A glutamine on a β-strand, with a glycine and a serine close by, marks this site on an outer membrane β-barrel domain-containing protein from Flavihumibacter. The binder is a nanobody of 117 residues. All structures and outcomes here are inferred by computation, and none is observed.

Target: MKQIITCLGFFAIVSVANAQVPKGSLLVGGTMGMNSNNVSSGSGSGNTSSNFSIAPRISYAVANNLLLSGKAGFDFNQTKYENGQNLKNNGVNLGLFAKKLIPIKGAFGWYPELGVSVFTGKQQYLNVVGQRVEMHNKGFSTGITPGLYYQAGSRFLVNVEFGGLQFSSSRSENESNDLINKTRGIGFSLFQTFQLGFDFIIK

Starting nanobody: QVQLVESGGGLVQSGDSLRLSCTASGRISNYLAMGWYRQAPGKRRELVADINSDGSTNYADSVKGRFTISRDNTKDTVYLQMNSLKPEDTAVYYCNALGFGNFLNYWGKGTQVTVSS

Modelled complex:
């Protein structure tokens, strides 16, 4: 009787709370995005910049609606000039994240996500004589990102992230590993970047 | 992501002023930092000035008091005002941005500044 009442109480609480990811859940998912921009202001450069990103993730619920995630991100950027040259800027990142799902209404809710990540990348540029050269960069980032989620089925969540508060530190080196620059910054942004993501509960 | 396009370089005389512009294909408020670097022949690329998303600035000692970095978020443009130019300021000037979200550095292709004596 006590165990049956406890189980019924648990189901009732879950039903009233709506969107839920129970402790012990294992999720696989990721984000992806792409865009293309032209830079052809009145000063006359007719260049096109394209970006594609994909970021698989694995998440585990250490408590109800509290997820720890590992993410690997892959960013692919290129700029095409009118003369046919391409300059590429590609990167990889790995990060650890924690998010707390906070229901709002029905299957809909929001979450803060706290994370740390490391990254490395290579980018191409033109030197003073017009030759294509590469530099590589590496660094780390930490920050907090708000998101919205929707549980579209018992085992499927979609989410969107937008903006946040972020600190990042990066160093760039030439092909001989000589330090070219060190850049760091802290910033806040909202509604200027969007990432669409999905998760599937496999356990 | 982002393409950075520099403009405003050219040939000037010692003591002249020149203003460089760097226009981004996306919103510059999306970057944690933006800055100007320069590279003279046979030398390393060095920081000239940077500006963080909070508006704070840093300058190389060799340009303090002569150069001013600023930005206009409505035009997605970062400027470098270079006053009292010297022959040693001759270099290719590169725009740089540190990305928000993906943490990549982005570089423009540079603009030549030549200061004759």
């Amino acid at each position: 009787m006590k165990q049956i009442i406890t189980c019924l109480g648990f189901f009732a609480i879950v039903s009233v709370a709506n969107a839920q990811v129970p402790k012990g859940s294992l999720l696989v998912g990721g984000t992806m995005g792409m865009n293309s921009n032209n830079v052809s202001s009145g000063s006359g450069s007719g260049n096109t910049s394209s970006n594609f990103s994909i970021a698989p993730r694995i998440s585990y619920a250490v408590a109800n609606n509290l997820l720890l995630s590992g993410k690997a991100g892959f960013d692919f950027n290129q700029t095409k000039y009118e003369n046919g040259q391409n300059l590429k800027n590609n990167g990889v990142n790995l990060g650890l994240f924690a998010k707390k799902l906070i229901p709002i209404k029905g299957a809909f809710g929001w979450y803060p996500e706290l994370g740390v990540s490391v990254f490395t990348g290579k980018q191409q540029y033109l030197n003073v004589v017009g030759q294509r050269v590469e530099m590589h960069n590496k660094g780390f980032s930490t920050g907090i990102t708000p998101g919205l989620y929707y549980q579209a089925g018992s085992r499927f969540l979609v989410n969107v992230e937008f903006g946040g508060l972020q600190f990042s530190s990066s160093r760039s080196e030439n092909e001989s590993n000589d330090l070219i620059n060190k850049t760091r910054g802290i910033g806040f942004s909202l509604f200027q970047t969007f990432q669409l993501g999905f998760d599937f509960i496999i356990k | 992501q982002v393409q950075l396009v520099e403009s405003g370089g050219g040939l000037v005389q010692s003591g002249d002023s020149l203003r460089l512009s760097c226009t981004a294909s996306g919103r510059i408020s999306n970057y944690l930092a933006m800055g100007w670097y320069r590279q003279a022949p046979g030398k390393r690329r060095e920081l000239v000035a940077d500006i963080n998303s909070d508006g704070s600035t840093n300058y190389a000692d060799s340009v303090k008091g002569r150069f001013t970095i600023s930005r206009d978020n409505t035009k997605d443009t970062v400027y470098l005002q270079m006053n009292s130019l010297k022959p040693e300021d001759t270099a290719v000037y590169y725009c740089n941005a540190l990305g928000f979200g993906n943490f990549l550095n982005y570089w423009g292709k540079g603009t030549q500044v030549t200061v004759s004596s």

Numbering runs sequentially along each chain, without an antibody scheme. The glutamine is target Gln166, which the nanobody meets with Leu32 of CDR1 and Phe100 and Gly101 of CDR3. Each round makes replacements in the parent, the best design so far.

Round 1 pairs N96K with G101L, both in CDR3, and ranks lower than the parent. Binder Asn96 only grazes target Asn181 and Thr183, while the Gly101 backbone hydrogen-bonds to target Gln166. The variant has no reliable pose. Leucine may crowd that close approach, but the lysine could equally be responsible.

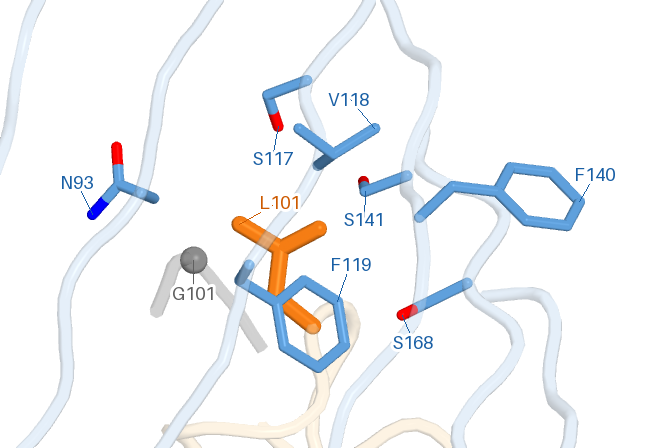
G101L, laid onto the parent's pose near target Phe119 and Ser141, with the old side chain gray, the new orange and target residues blue. Here and below, any dashes link polar atoms that lie close in one sampled model; some don't hold up in repeat predictions, and the text doesn't count them.

Round 2, F103L with L104R in CDR3, scores level with the parent, which stays. Leu103 rests on target Phe119 and Ser141 as the ring did. Arg104 turns a glancing contact into hydrogen bonds with target Asn89 and Asn90, a gain perhaps offset by packing lost at target Gln166 and Gly164.

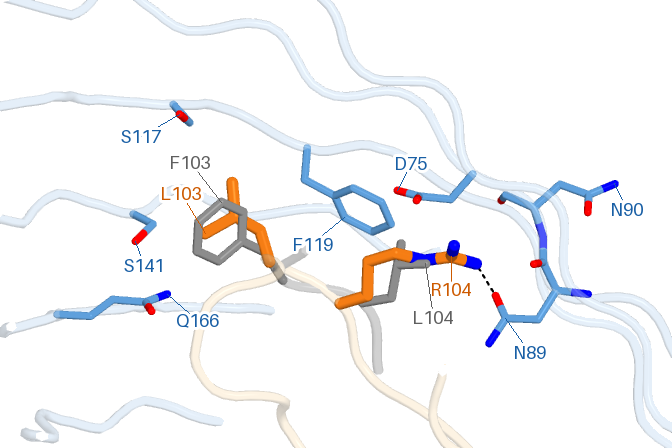
F103L and L104R beside target Asn89, Asn90, Phe119 and Ser141.

In round 3, F100L is inferior by the score. Binder Phe100 lies across target Gly163, Gly164, Gln166, Gly187 and Ser189, and with leucine the complex cannot be placed confidently. Glycines leave the backbone exposed, a surface that a flat ring probably covers better than a branched chain.

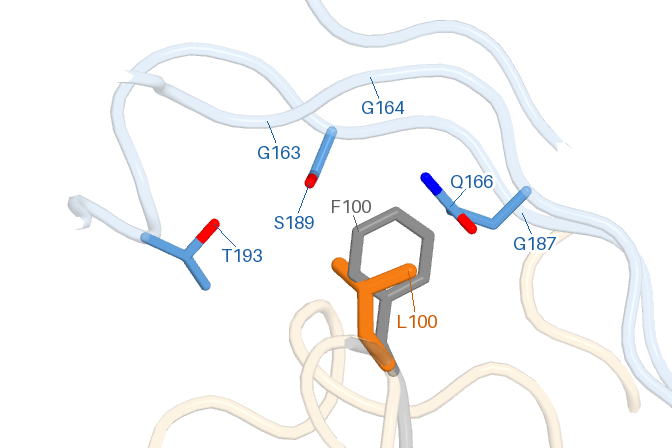
F100L with target Gly164, Gln166 and Gly187.

Round 4 makes A33E in CDR1, which scores below the parent. The alanine just brushes target Thr183 and Arg184. Glutamate might seem a natural partner for the arginine, yet no dependable pose emerges, and these sparse contacts do not say why.

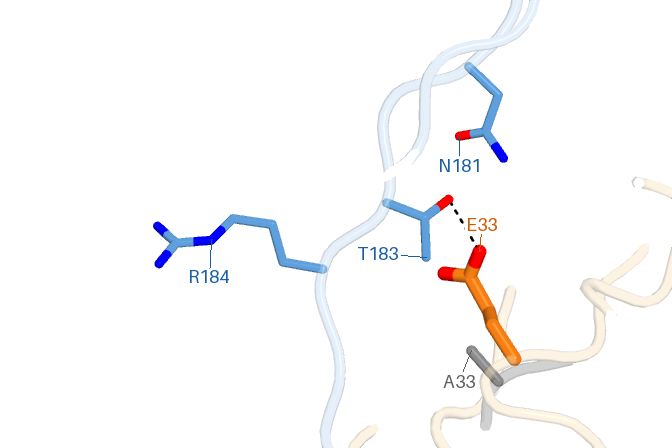
A33E near target Thr183 and Arg184.

Round 5 combines S53Q and D54P in CDR2 and ranks higher, becoming the parent. Binder Ser53 hydrogen-bonded to the backbone of target Ile186. The longer Gln53 reaches the backbone of target Phe188 and packs against that residue and Gly187. Pro54 offers Ile186 a nonpolar ring where aspartate scarcely met it. The pose also shifts, so neither replacement can take the credit alone.

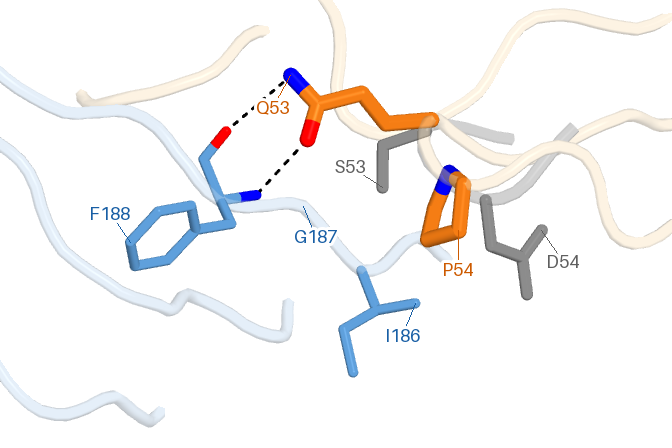
S53Q and D54P along target Ile186, Gly187 and Phe188.

With L98K in CDR3, round 6 ranks far lower. Binder Leu98 nestles against target Ser168, Thr183 and Arg184, whereas the lysine variant finds no settled pose. A positive charge in a covered position, near an arginine, is a plausible cause.

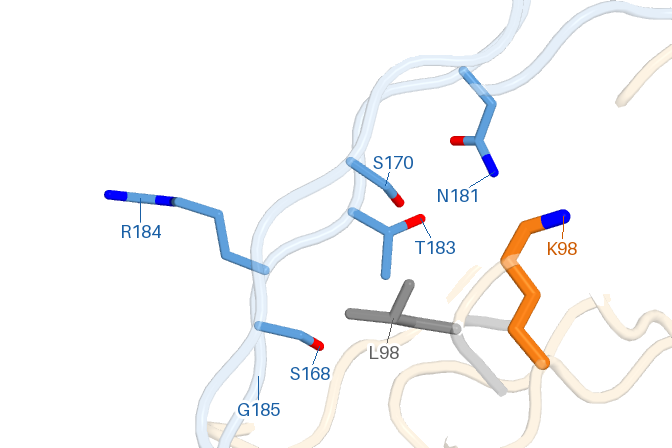
L98K among target Ser168, Thr183 and Arg184.

Round 7 brings Q53Y and N58D to CDR2 and scores below the parent. Tyr53 still covers target Gly187 and Phe188 but lacks the glutamine's hydrogen bond, and binder Tyr37 and Asn96 lose theirs too. Position 58 makes no lasting contact in either form. The missing bonds may explain the drop, though the added charge is not ruled out.

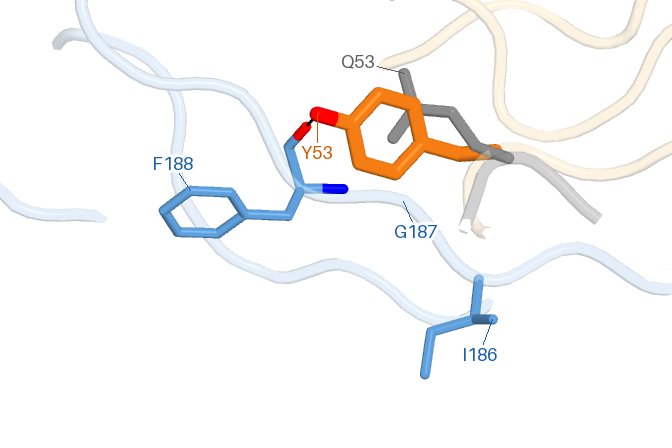
Q53Y against target Gly187 and Phe188.

The pair in round 8, Q53S in CDR2 and L104I in CDR3, is inferior by the score. Serine is probably too short for Gln53's bond to target Phe188, and isoleucine reshapes a side chain that leans on target Gln123. The resulting pose is too uncertain to separate their effects.

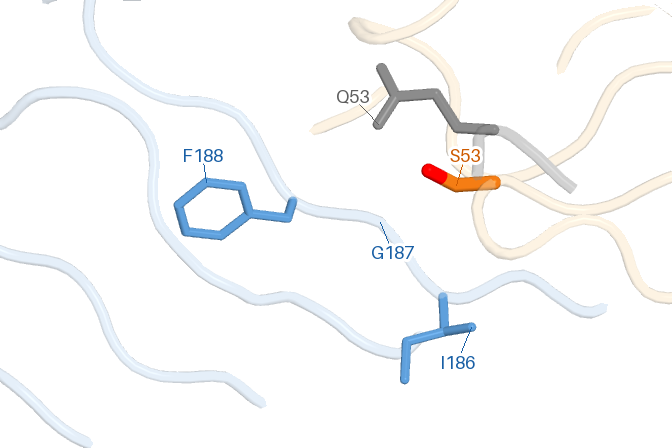
Q53S beside target Ile186, Gly187 and Phe188.

Round 9 makes L104F alone, which is superior by the score and is carried forward. Where leucine packed only against target Gln123, phenylalanine also spreads over Asp75, Asn89 and Asn90. A broad ring can lie on such polar groups, and the extra coverage seems to outweigh a hydrogen bond lost between binder Asn96 and target Thr183.

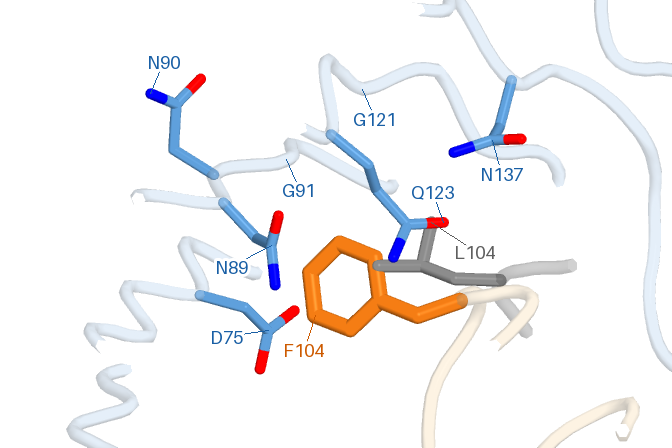
L104F with target Asp75, Asn89, Asn90 and Gln123.

L32E in CDR1, the replacement of round 10, scores far below the parent. Binder Leu32 sits against target Gln166, Ser168 and the stretch from Gly185 to Gly187, and its backbone hydrogen-bonds to that of Ile186. With glutamate there is no trustworthy pose, probably because a carboxylate would shed water here without finding a countercharge.

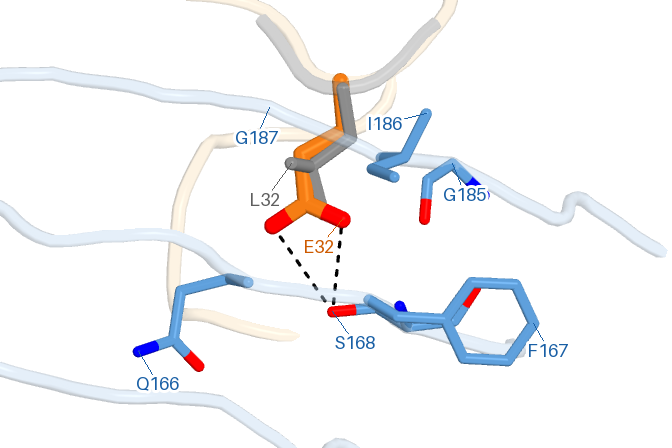
L32E near target Gln166, Ser168 and Ile186.

Round 11 joins A33D in CDR1 to F100L in CDR3 and ranks lower. Asp33 merely skims target Arg184, forming no salt bridge. Leu100 holds target Gln166 and Ser189 but gives up the glycines, Phe188 and Thr193. This agrees with round 3, although the aspartate may contribute.

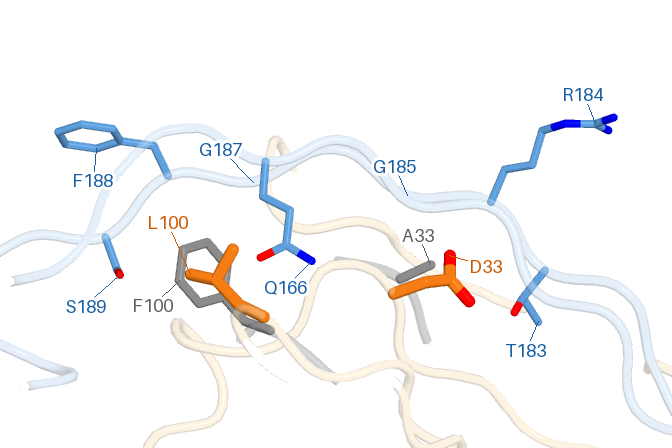
A33D and F100L with target Gln166, Arg184 and Ser189.

In round 12, L32I with F100I is far inferior by the score. Ile32 loses the backbone bond to target Ile186 and the packing on Ser168 and Gly187. Ile100 no longer reaches target Gly163, Gly164, Ser189 or Thr193. Both positions remain hydrophobic, so shape appears to matter as well as greasiness.

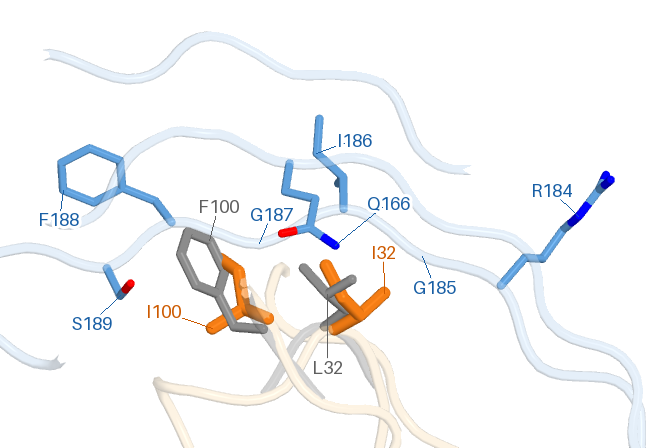
L32I and F100I beside target Gln166, Ile186 and Gly187.

Round 13, L98R with F100Y in CDR3, ranks far lower. No credible pose remains to replace the packing of Leu98 on target Thr183 and Arg184, or of Phe100 around target Gln166. The arginine recalls the lysine of round 6 and could account for the result, so tyrosine cannot be judged separately.

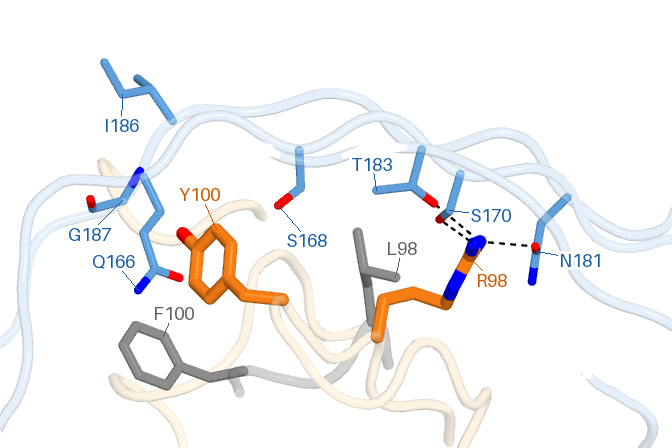
L98R and F100Y with target Gln166, Ser168 and Thr183.

Round 14 lengthens a CDR1 amide with N30Q and scores about the same as the parent, which is kept. Packing on target Gln192 fades to a light touch, suggesting that this contact carries little weight.

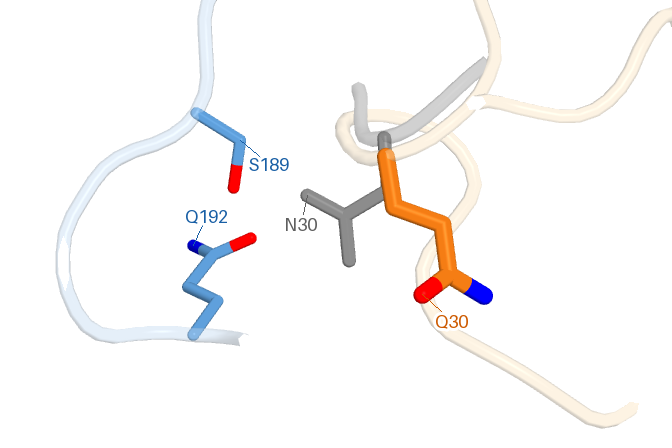
N30Q near target Ser189 and Gln192.

Round 15 makes N96Q and F103G in CDR3, scores above the parent and succeeds it. Gln96, like the asparagine, only grazes target Asn181 and Thr183. Gly103 surrenders the ring's packing on target Asn93, Phe119 and Ser141, but its backbone hydrogen-bonds to Ser170. Binder Gln3, Asn30 and Tyr37 gain hydrogen bonds, while Leu98, Phe100 and Phe104 lose some packing. Glycine may let the loop settle differently, though neither replacement is tested alone.

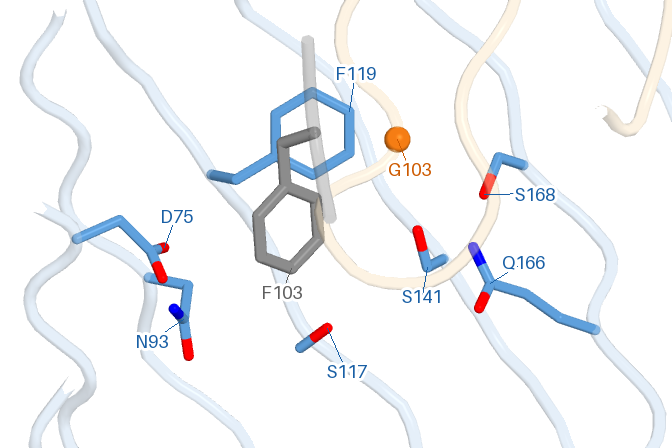
F103G with target Asn93, Phe119 and Ser141.

Round 16 applies N30Q to this parent and ranks level with it, so asparagine stays. Binder Asn30 now hydrogen-bonds to target Ser189 as well as packing on Gln192. Glutamine keeps only faint contact with both, at no evident cost.

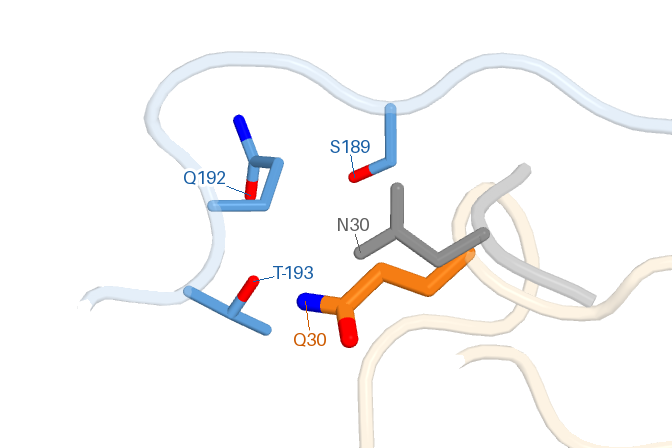
N30Q beside target Ser189, Gln192 and Thr193.

In round 17, N105H in CDR3 is superior by the score and is adopted. Asn105 hydrogen-bonded to target Ser170, Ser172 and Asn181, and through its backbone to Asn137. His105 keeps bonds to Ser170 and Asn181, adds one to the Ser170 backbone and packs against both serines, while its own backbone switches to target Gln123 and Tyr125. Imidazole offers hydrogen bonding and a flat face together, which probably suits this polar patch.

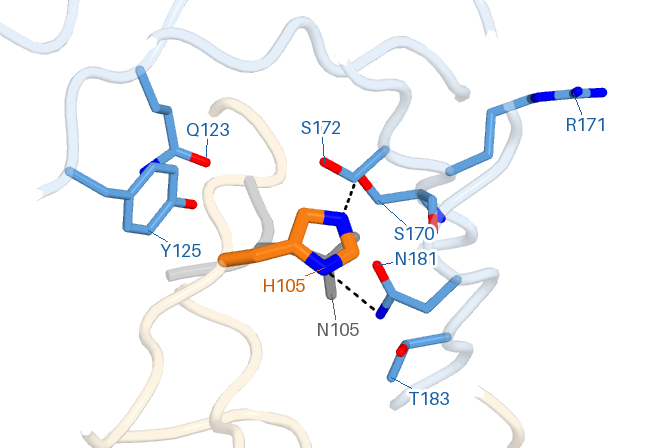
N105H among target Gln123, Tyr125, Ser170, Ser172 and Asn181.

The best design carries S53Q, D54P, N96Q, F103G, L104F and N105H. It ranks far higher than the starting nanobody, and its interface is predicted with confidence.

Final nanobody: QVQLVESGGGLVQSGDSLRLSCTASGRISNYLAMGWYRQAPGKRRELVADINQPGSTNYADSVKGRFTISRDNTKDTVYLQMNSLKPEDTAVYYCQALGFGNGFHYWGKGTQVTVSS

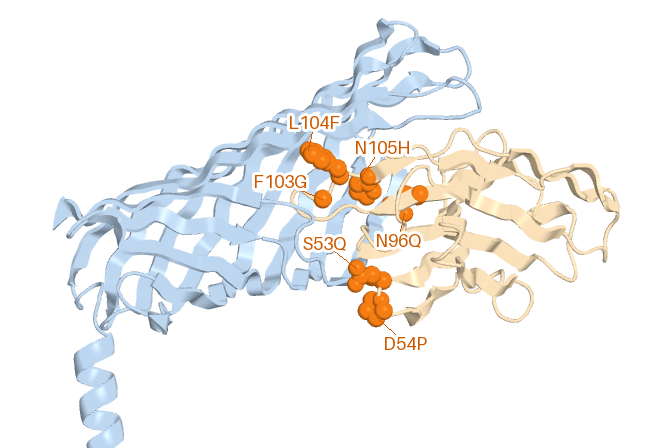
The whole final complex, with the target pale blue, the binder pale orange and side chains that differ from the start as orange spheres.

For this target, the predictions favor a nonpolar core of binder Leu32, Leu98 and Phe100, covering target Gln166 and the stretch from Thr183 to Ser189. Beside it, they favor a long amide at binder position 53, paired with proline at 54, to meet target Ile186 through Phe188. In CDR3 they prefer an aromatic ring at 104 over target Asn89 and Gln123, and histidine at 105 against target Ser170 and Asn181. Glycine at 103 is favored together with glutamine at 96, Gly101 keeps its backbone bond to target Gln166, and position 30 accepts either amide. The predictions weigh against charge at binder positions 32 and 98, acids at 33, and branched aliphatic side chains in place of the ring at 100.